Substitutions in an antibody Fv designed against a UPF0102 protein

The target was UPF0102 protein E6I52_03810 from a Chloroflexota bacterium: MTGHNISLGHFGELVAETHLVRSGATVLARNYRFQPGEIDLIVEHDDDLVAVEVKTRTELDLETPEEAVTRWKLRRMALGLQTFAAENDMLERHWRLDVVAVDIDLDGNVRRCEHIRDAYDG

The starting Fv had these heavy and light variable domains: VH: EVQLVESGGGLIQPGGSLRLSCAASGLDISWYNMHWVRQAPGKGLEWVSVLNMLGLTYYADSVKGRFTISRNNSKNTLYLQMNSLRAEDTAIYYCARFRRKALDSWGQGTLVTVSS VL: DIQMTQSPSSVSASVGDRVTITCRASQGIRNFLAWYQQKPGKAPQLLIYAASNLHSGVPPRFSGSGSGTDFTLTITSLQPEDFASYYCQQNLRPNRLTFGGGTKVEIK

In silico complex, binder last:
């Protein structure tokens, strides 16, 4: 089972990272921890500072991955990203929050990797 | 519904001080970059200042050193302390919320007149 | 600072006319450009963000275009309620904004 090398969530993060890098993003941090939360990925894309929430599900899940990201979670991500920006002299950058939804079938194949830009609505 | 209500404007002599307030409802101002923008009578819009989510402040050159932006999170209120006022500071002062790369919500404004 | 040059400074037009307002930045600002409408005696209101996106509730007769240094606001069928001043505003960096000089649209 998972927990030996890679969990389903970690696999989803690798899929999301690959997608983002292929689209021209540069990874700045993985699993960035701040009080009171964590950001799955922080990337730079087109001079924007981007915090990315990666949501992964299988075919058995009833909820779409993007439906699982609450407004409360997005708000905390925004604060964490601003903290990261302050620590790295990036407060002059525009920022945004993105969601990457990863659908994995029962055989472990990636069926969909959907990038939802600018998910934060305040 | 988001509402921003400015107050504290009035008539003051050059060299005087005023404190403007912007009371917010329908949003938590600590979540956003909050701005002051002014408009002299018959003139265009001029950006004045911003307070970011972390409490860092930035100012237009014309007001730097004289104006201080701040907030009180428990009262959900933004402030602009204006010292050493000059005639050219005469304007309607607006507070505004920055969201999605624009100032998407504005207050009604409060008039500051600096005249001897 | 990034200078925003807006033209014309005023325009007189009739109801139903197409009105075009331009805004030029002194350096490239990509699509970090917003348009605001200000009716007489009122606060400004957001029309367009990121050069071309209509803000919620804005009538479809308004449109924005451009990127880099040259931007355009178009009203395709001028209505009596569109009598107002219009401002462009760059926000290439979120901590320092600049407005254009404004365009007064007069209905006549």
């Amino acid at each position: 089972m998972t927990g030996h090398n890679i969990s389903l969530g970690h696999f989803g993060e690798l899929v999301a990272e690959t997608h983002l890098v292929r689209s021209g993003a540069t990874v700045l941090a993985r699993n960035y921890r701040f009080q009171p939360g964590e950001i799955d990925l922080i990337v730079e894309h087109d001079d924007d500072l981007v915090a990315v929430e990666v949501k992964t599900r299988t075919e058995l899940d009833l909820e779409t991955p993007e439906e699982a990201v609450t407004r409360w979670k997005l708000r905390r991500m925004a604060l964490g990203l601003q903290t990261f920006a302050a620590e790295n002299d990036m407060l002059e950058r525009h920022w945004r929050l993105d969601v990457v939804a990863v659908d994995i079938d029962l055989d472990g194949n990636v069926r969909r990797c959907e990038h939802i830009r600018d998910a934060y609505d305040g | 519904e988001v509402q921003l209500v400015e107050s504290g404007g009035g008539l003051i002599q050059p060299g005087g001080s005023l404190r403007l307030s912007c009371a917010a409802s329908g949003l938590d101002i600590s979540w956003y970059n909050m701005h002051w923008v002014r408009q002299a009578p018959g003139k265009g819009l001029e950006w004045v200042s911003v307070l970011n989510m972390l409490g860092l402040t930035y100012y237009a050159d014309s007001v730097k050193g004289r104006f201080t932006i701040s907030r009180n999170n428990s009262k959900n209120t933004l402030y602009l302390q204006m010292n050493s006022l000059r005639a050219e500071d005469t304007a309607i002062y607006y507070c505004a919320r920055f969201r999605r790369k624009a100032l998407d919500s504005w207050g009604q404004g409060t008039l500051v007149t600096v005249s001897s | 600072d990034i200078q925003m040059t807006q033209s014309p400074s005023s325009v007189s037009a009739s109801v139903g006319d197409r009105v075009t307002i331009t805004c030029r930045a002194s350096q490239g600002i990509r699509n970090f450009l917003a348009w605001y409408q200000q009716k007489p005696g009122k606060a400004p209101q957001l029309l367009i963000y990121a050069a071309s996106n209509l803000h919620s509730g804005v009538p479809p007769r308004f449109s924005g275009s451009g990127s880099g240094t040259d931007f355009t606001l178009t009203i395709t069928s001028l209505q009596p309620e569109d009598f107002a001043s219009y401002y462009c505003q760059q926000n290439l960096r979120p901590n320092r904004l600049t407005f254009g000089g404004g365009t007064k649209v007069e209905i006549k």

The site comprised a helical stretch from R75 to A86, the segment L91 to W95, the acidic run D46 to D48, and the tail from D118 to G122. The heavy chain covered the helix and tail, the light chain lay along E92 to H94, and both reached the acidic run. Residues are numbered sequentially along each chain, and those labelled neither heavy nor light belong to the target.

All structures and outcomes here came from computation rather than measurement. Each step modified the incumbent, the best design up to that point, and was compared with it.

1. Light N91G removed a side chain in CDR-L3 that rested against H94. What it did, in the prediction, was reduce binding. Glycine kept the backbone hydrogen bond to H94 but lost the packing, and neighbouring light L92 lost its own hydrogen bond to H94. The asparagine probably helped seat the loop on the histidine. The starting design remained the incumbent.

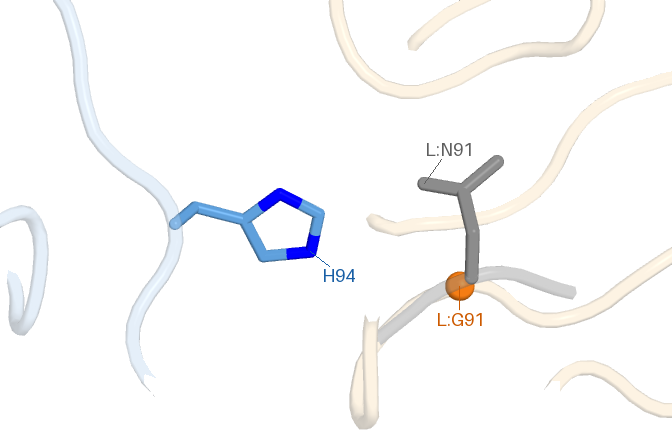
Light N91G beside target H94, with the old side chain in gray, the new one in orange and the target in blue. Dashes in these pictures mark polar contacts in a single prediction; the text counts only contacts that most of the models share.

2. Light P94A replaced a proline lying across E92, R93 and H94. It probably left the binder holding the target about as tightly, according to the model, and was not kept. Alanine, which has the amide hydrogen that proline lacks, formed a backbone hydrogen bond with E92 but gave up the packing. The gain and loss may have cancelled.

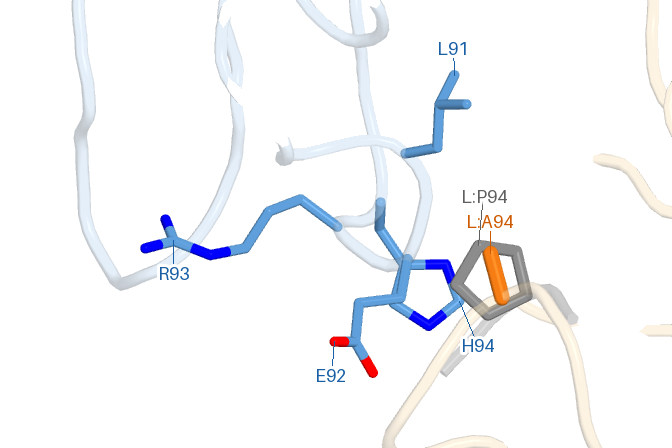
Light P94A with target L91, E92, R93 and H94.

3. Heavy W31E and heavy L54Y changed residues that touched the helix at R75 and Q82, respectively. Afterwards, the predicted affinity was far lower, and the pair was discarded. The complex could not be modelled reliably, so the new contacts were unknown. Losing a broad aromatic surface or crowding the helix could each have been responsible.

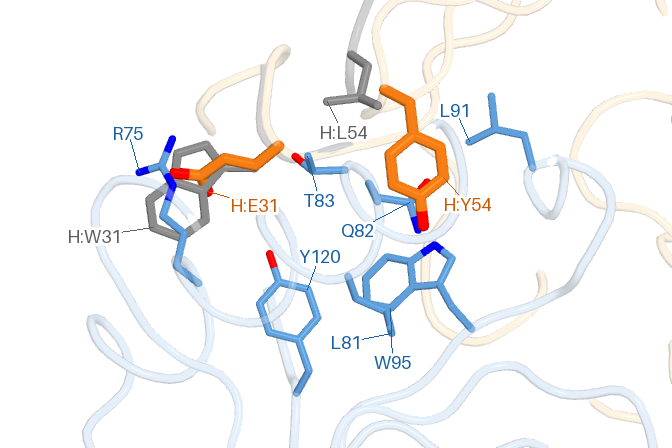
Heavy W31E and L54Y, laid onto the earlier pose, with target R75, Q82 and nearby residues.

4. Light R93Y replaced an arginine that formed a salt bridge with D47 and leaned on E92, though it also lay near the like charge of target R93. The computed verdict was reduced binding, and the arginine stayed. Tyrosine only grazed E92. The attraction to the acidic residues had apparently outweighed any repulsion.

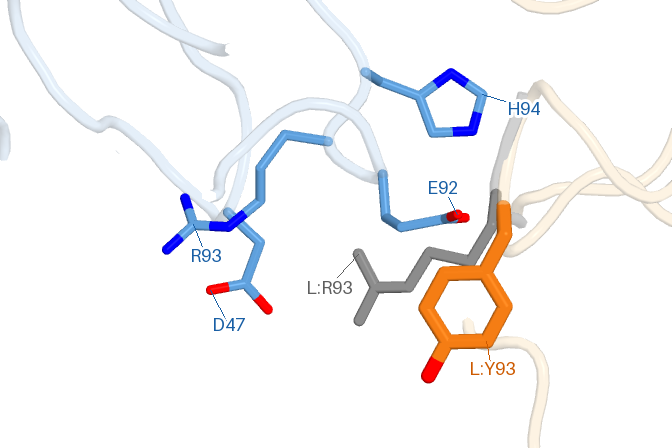
Light R93Y with target D47, E92, R93 and H94.

5. Light R93L put an aliphatic side chain at the same position between D47 and E92. The binder was now predicted to bind less readily, so the incumbent stood. Leucine hardly reached E92, and new salt bridges elsewhere did not compensate. Two unlike neutral residues giving the same result suggested that charge mattered here.

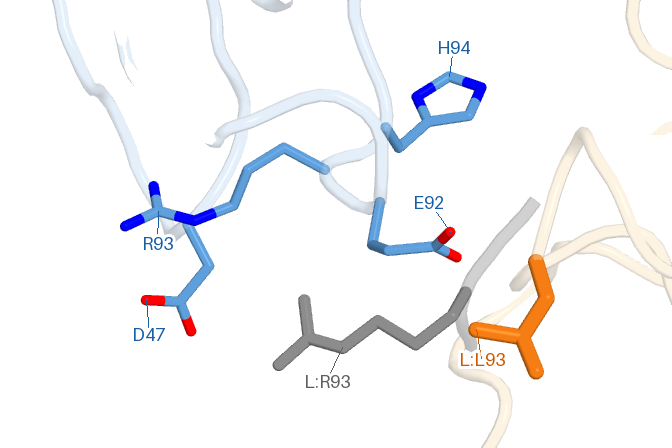
Light R93L with target D47, E92, R93 and H94.

6. Light P94L returned to the proline over E92, R93 and H94. It greatly improved predicted binding and gave a new incumbent. Leucine made the backbone hydrogen bond with E92, as alanine had, while preserving proline's packing. Having both at once was the likely advantage. Across the interface, heavy W31 also gained contact with R71 and Y120.

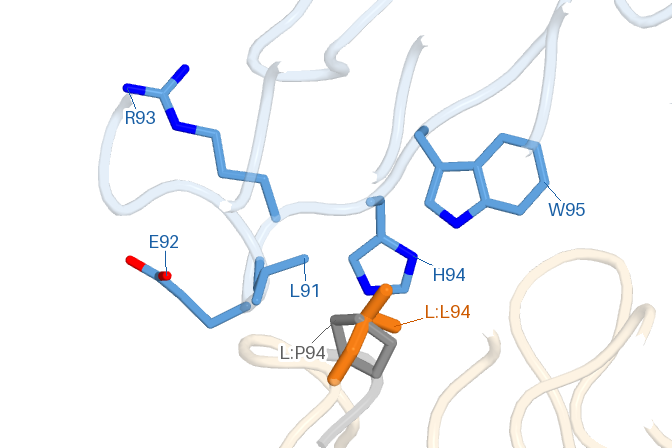
Light P94L with target residues L91 to W95.

7. Heavy R100L and light R93Q removed two arginines. In the new incumbent, the first paired with D118 and the second rested on E92. What the pair did was sharply reduce modelled binding, and it was dropped. Leucine settled against D121, glutamine found no lasting partner, and heavy F98 and K101 drew away from H94. Lost charge on an acidic surface was a plausible cause, but the two effects could not be separated.

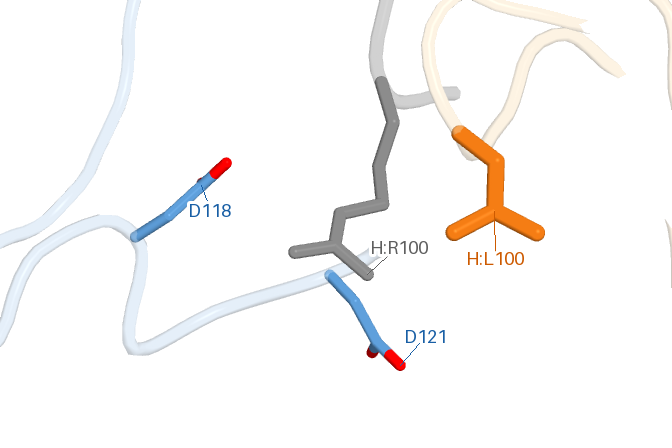
Heavy R100L with target D118 and D121.

8. Heavy R100Y and light R93K altered the same partners of D118 and E92. They probably left the binder attached less tightly, by the prediction, and neither was retained. Tyrosine lay against D121 with no salt bridge to D118, whereas lysine formed one with E92. Suspicion fell on the heavy substitution, although this step alone could not establish that.

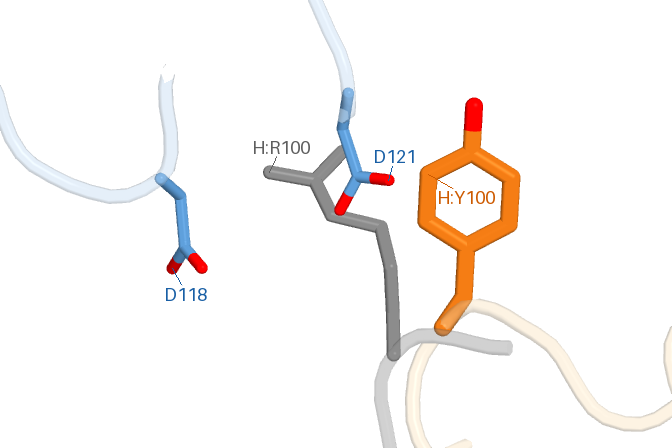
Heavy R100Y with target D118 and D121.

9. Heavy L56M, at a CDR-H2 residue that just brushed L91, was combined with light R93Y, at the arginine touching E92. After these substitutions the expected affinity was lower, and the incumbent was unchanged. Methionine packed against L91 and tyrosine against E92. Given step 4, the missing charge may have sufficed to explain the decline, leaving the methionine's effect unknown.

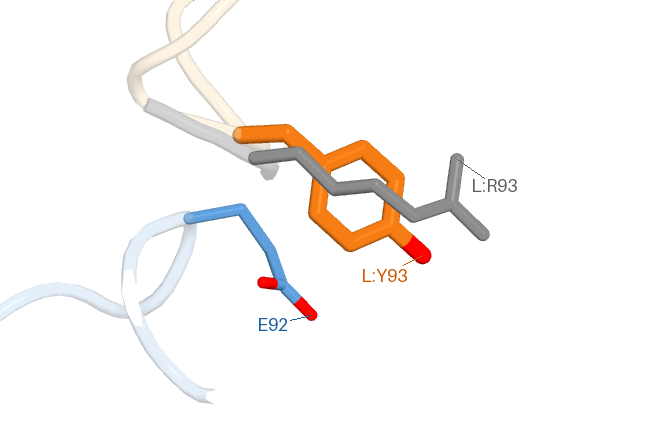
Light R93Y with target E92.

10. Light R93K was then made alone, again at the arginine beside E92. The predicted verdict was essentially unchanged binding, so it was not adopted. Lysine kept the packing and added a salt bridge with E92. Either positive side chain evidently served, which pointed to heavy R100Y as the cause of the loss in step 8.

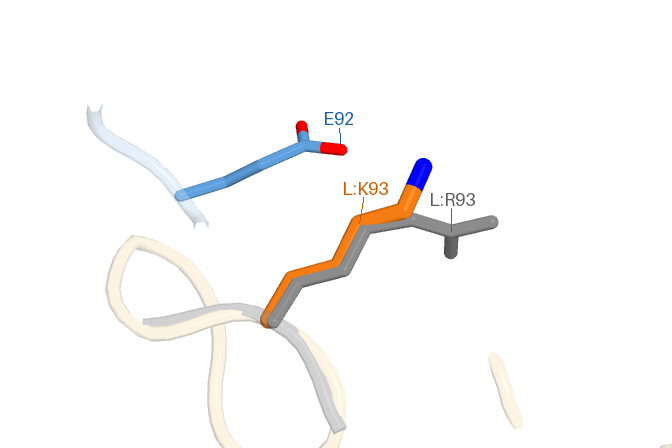
Light R93K with target E92.

11. Heavy L56T changed the residue at the edge of L91, and light F32Y changed a CDR-L1 ring stacked against H94. The binder was now predicted to bind more readily, and this variant became the incumbent. Threonine packed against L91. Tyrosine kept the H94 contact, touched D47, and hydrogen-bonded to D48 and the backbone of D46. A hydroxyl seemed well suited to this polar pocket, but neither substitution was tested alone, so the credit belonged to the pair.

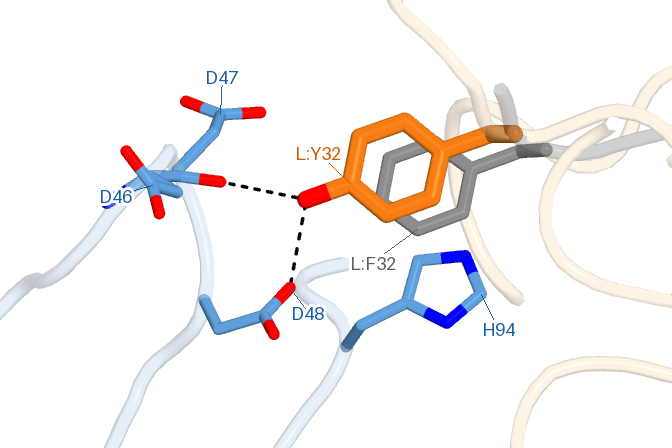
Light F32Y with target D46, D47, D48 and H94.

12. Light N91D placed a charge on a residue that now held H94 through packing and through both backbone and side-chain hydrogen bonds. It weakened predicted binding and was set aside. As with glycine, only the backbone bond survived. The neutral amide seemed to fit H94 specifically, and a carboxylate may also have been unwelcome near the acidic run.

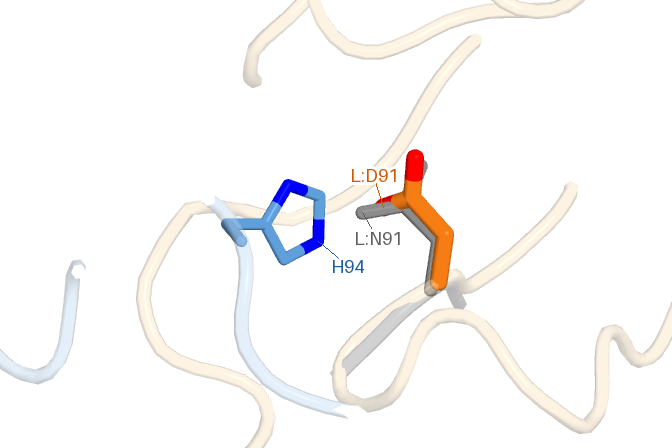
Light N91D with target H94.

13. Light L92R replaced a leucine in marginal contact with H94. What it did, in the model, was leave binding about as it was, and the leucine stayed. Arginine formed a salt bridge with D47, while light R30 lost contact with D46. Light R93 already paired with D47 in this incumbent, so another partner may have added little.

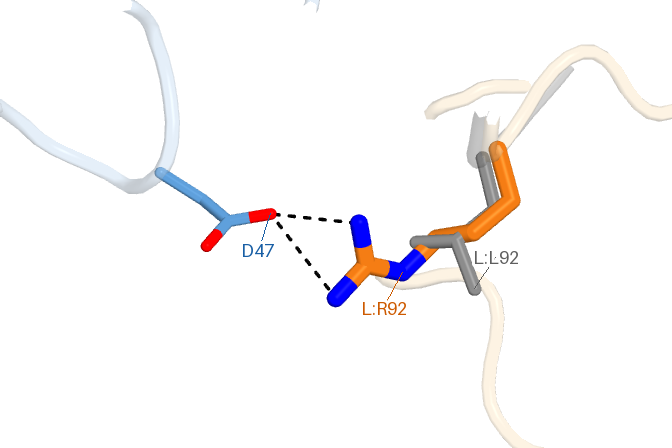
Light L92R with target D47.

14. Heavy Y58F removed a hydroxyl from a residue skimming L91, and light Y32H shortened the ring linking H94 to the acidic run. The pair probably loosened binding, as predicted, and was not carried forward. Phenylalanine made no stable contact. Histidine packed against and hydrogen-bonded to H94 but no longer reached D46, D47 or D48. That loss was a reasonable explanation, though the heavy substitution could have contributed.

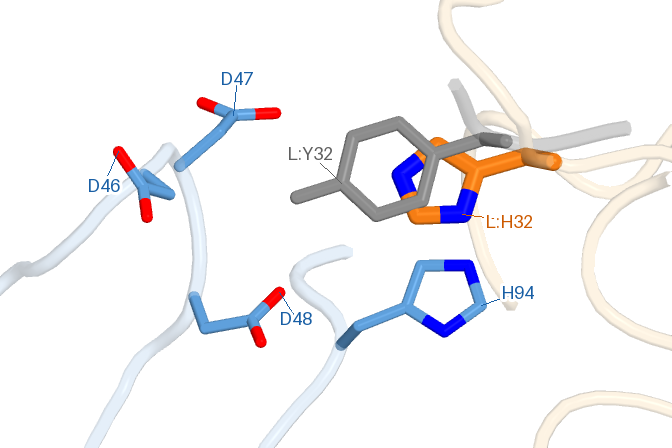
Light Y32H with target D46, D47, D48 and H94.

15. Light L94R replaced the leucine that covered E92 to H94 and hydrogen-bonded to the E92 backbone. After it, the computed affinity was far lower, and leucine was retained. Arginine preserved those contacts and even reached W95, so the local contacts did not explain the fall. Burying a charge near target R93 may have been costly, and heavy R100 also lost its salt bridge with D118.

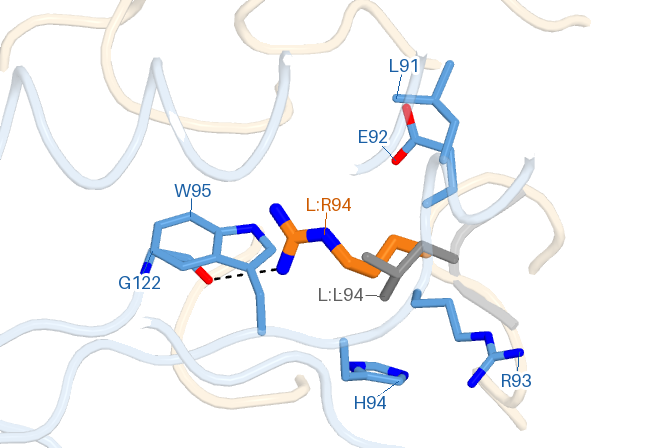
Light L94R with target residues L91 to W95 and G122.

16. Heavy K101L changed a lysine that paired with D48 and lay against H94, while light N95Y changed an asparagine touching E92. The modelled verdict was reduced binding, and the incumbent held. Both new residues kept the packing, but the D48 salt bridge disappeared. This was the most visible loss, though its effect was not isolated.

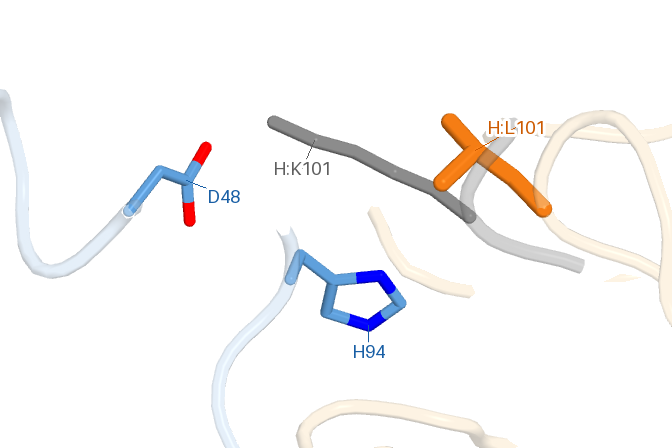
Heavy K101L with target D48 and H94.

17. Light R93H replaced the arginine, which in this incumbent contacted both D47 and E92. The binder was now predicted to bind less readily, and the substitution was rejected. Histidine touched E92 but made no salt bridge. Being shorter and mostly uncharged at neutral pH, it probably shared the shortcoming of tyrosine and leucine.

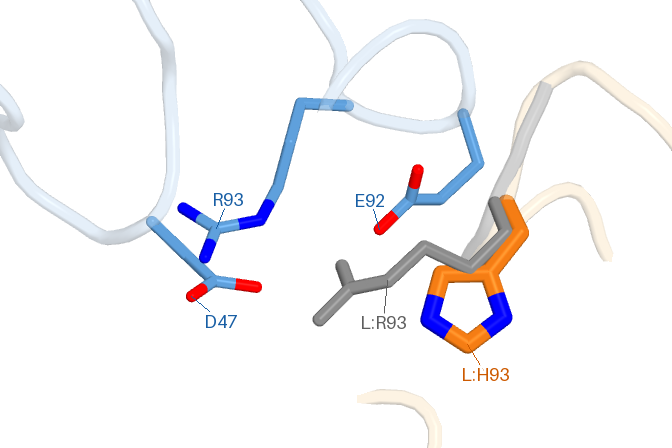
Light R93H with target D47, E92 and R93.

The best design was that of step 11, carrying light P94L, light F32Y and heavy L56T. Its interface was modelled with confidence, and it was predicted to bind far better than the starting Fv.

Its sequences were: VH: EVQLVESGGGLIQPGGSLRLSCAASGLDISWYNMHWVRQAPGKGLEWVSVLNMLGTTYYADSVKGRFTISRNNSKNTLYLQMNSLRAEDTAIYYCARFRRKALDSWGQGTLVTVSS VL: DIQMTQSPSSVSASVGDRVTITCRASQGIRNYLAWYQQKPGKAPQLLIYAASNLHSGVPPRFSGSGSGTDFTLTITSLQPEDFASYYCQQNLRLNRLTFGGGTKVEIK

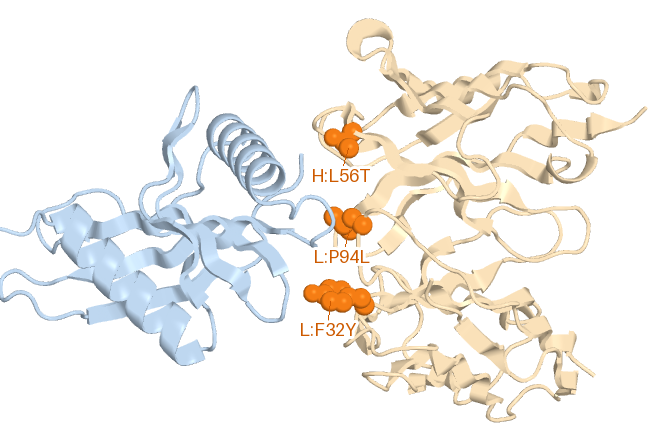
The final complex, with the target in pale blue, the binder in pale orange and the side chains that differ from the start as orange spheres.

The predictions favored a close grip on E92 to H94, surrounded by partners for the target's acidic residues. Light 94 did best with leucine, which offered both a backbone hydrogen-bond donor and nonpolar bulk. Light 91 favored asparagine against H94, and light 93 favored a positive charge, either arginine or lysine. Evidence from paired substitutions also supported tyrosine at light 32 and positive side chains at heavy 100 and 101, facing D118 and D48. Heavy W31, M53 and L54 covered the helix and heavy T56 met L91, though their separate contributions were unresolved. The changes to avoid were arginine at light 94, glycine or aspartate at light 91, a neutral residue at light 93, and heavy W31E together with L54Y. Extra positive charge at light 92 brought no predicted gain, so the position of a charge appeared to matter more than the total.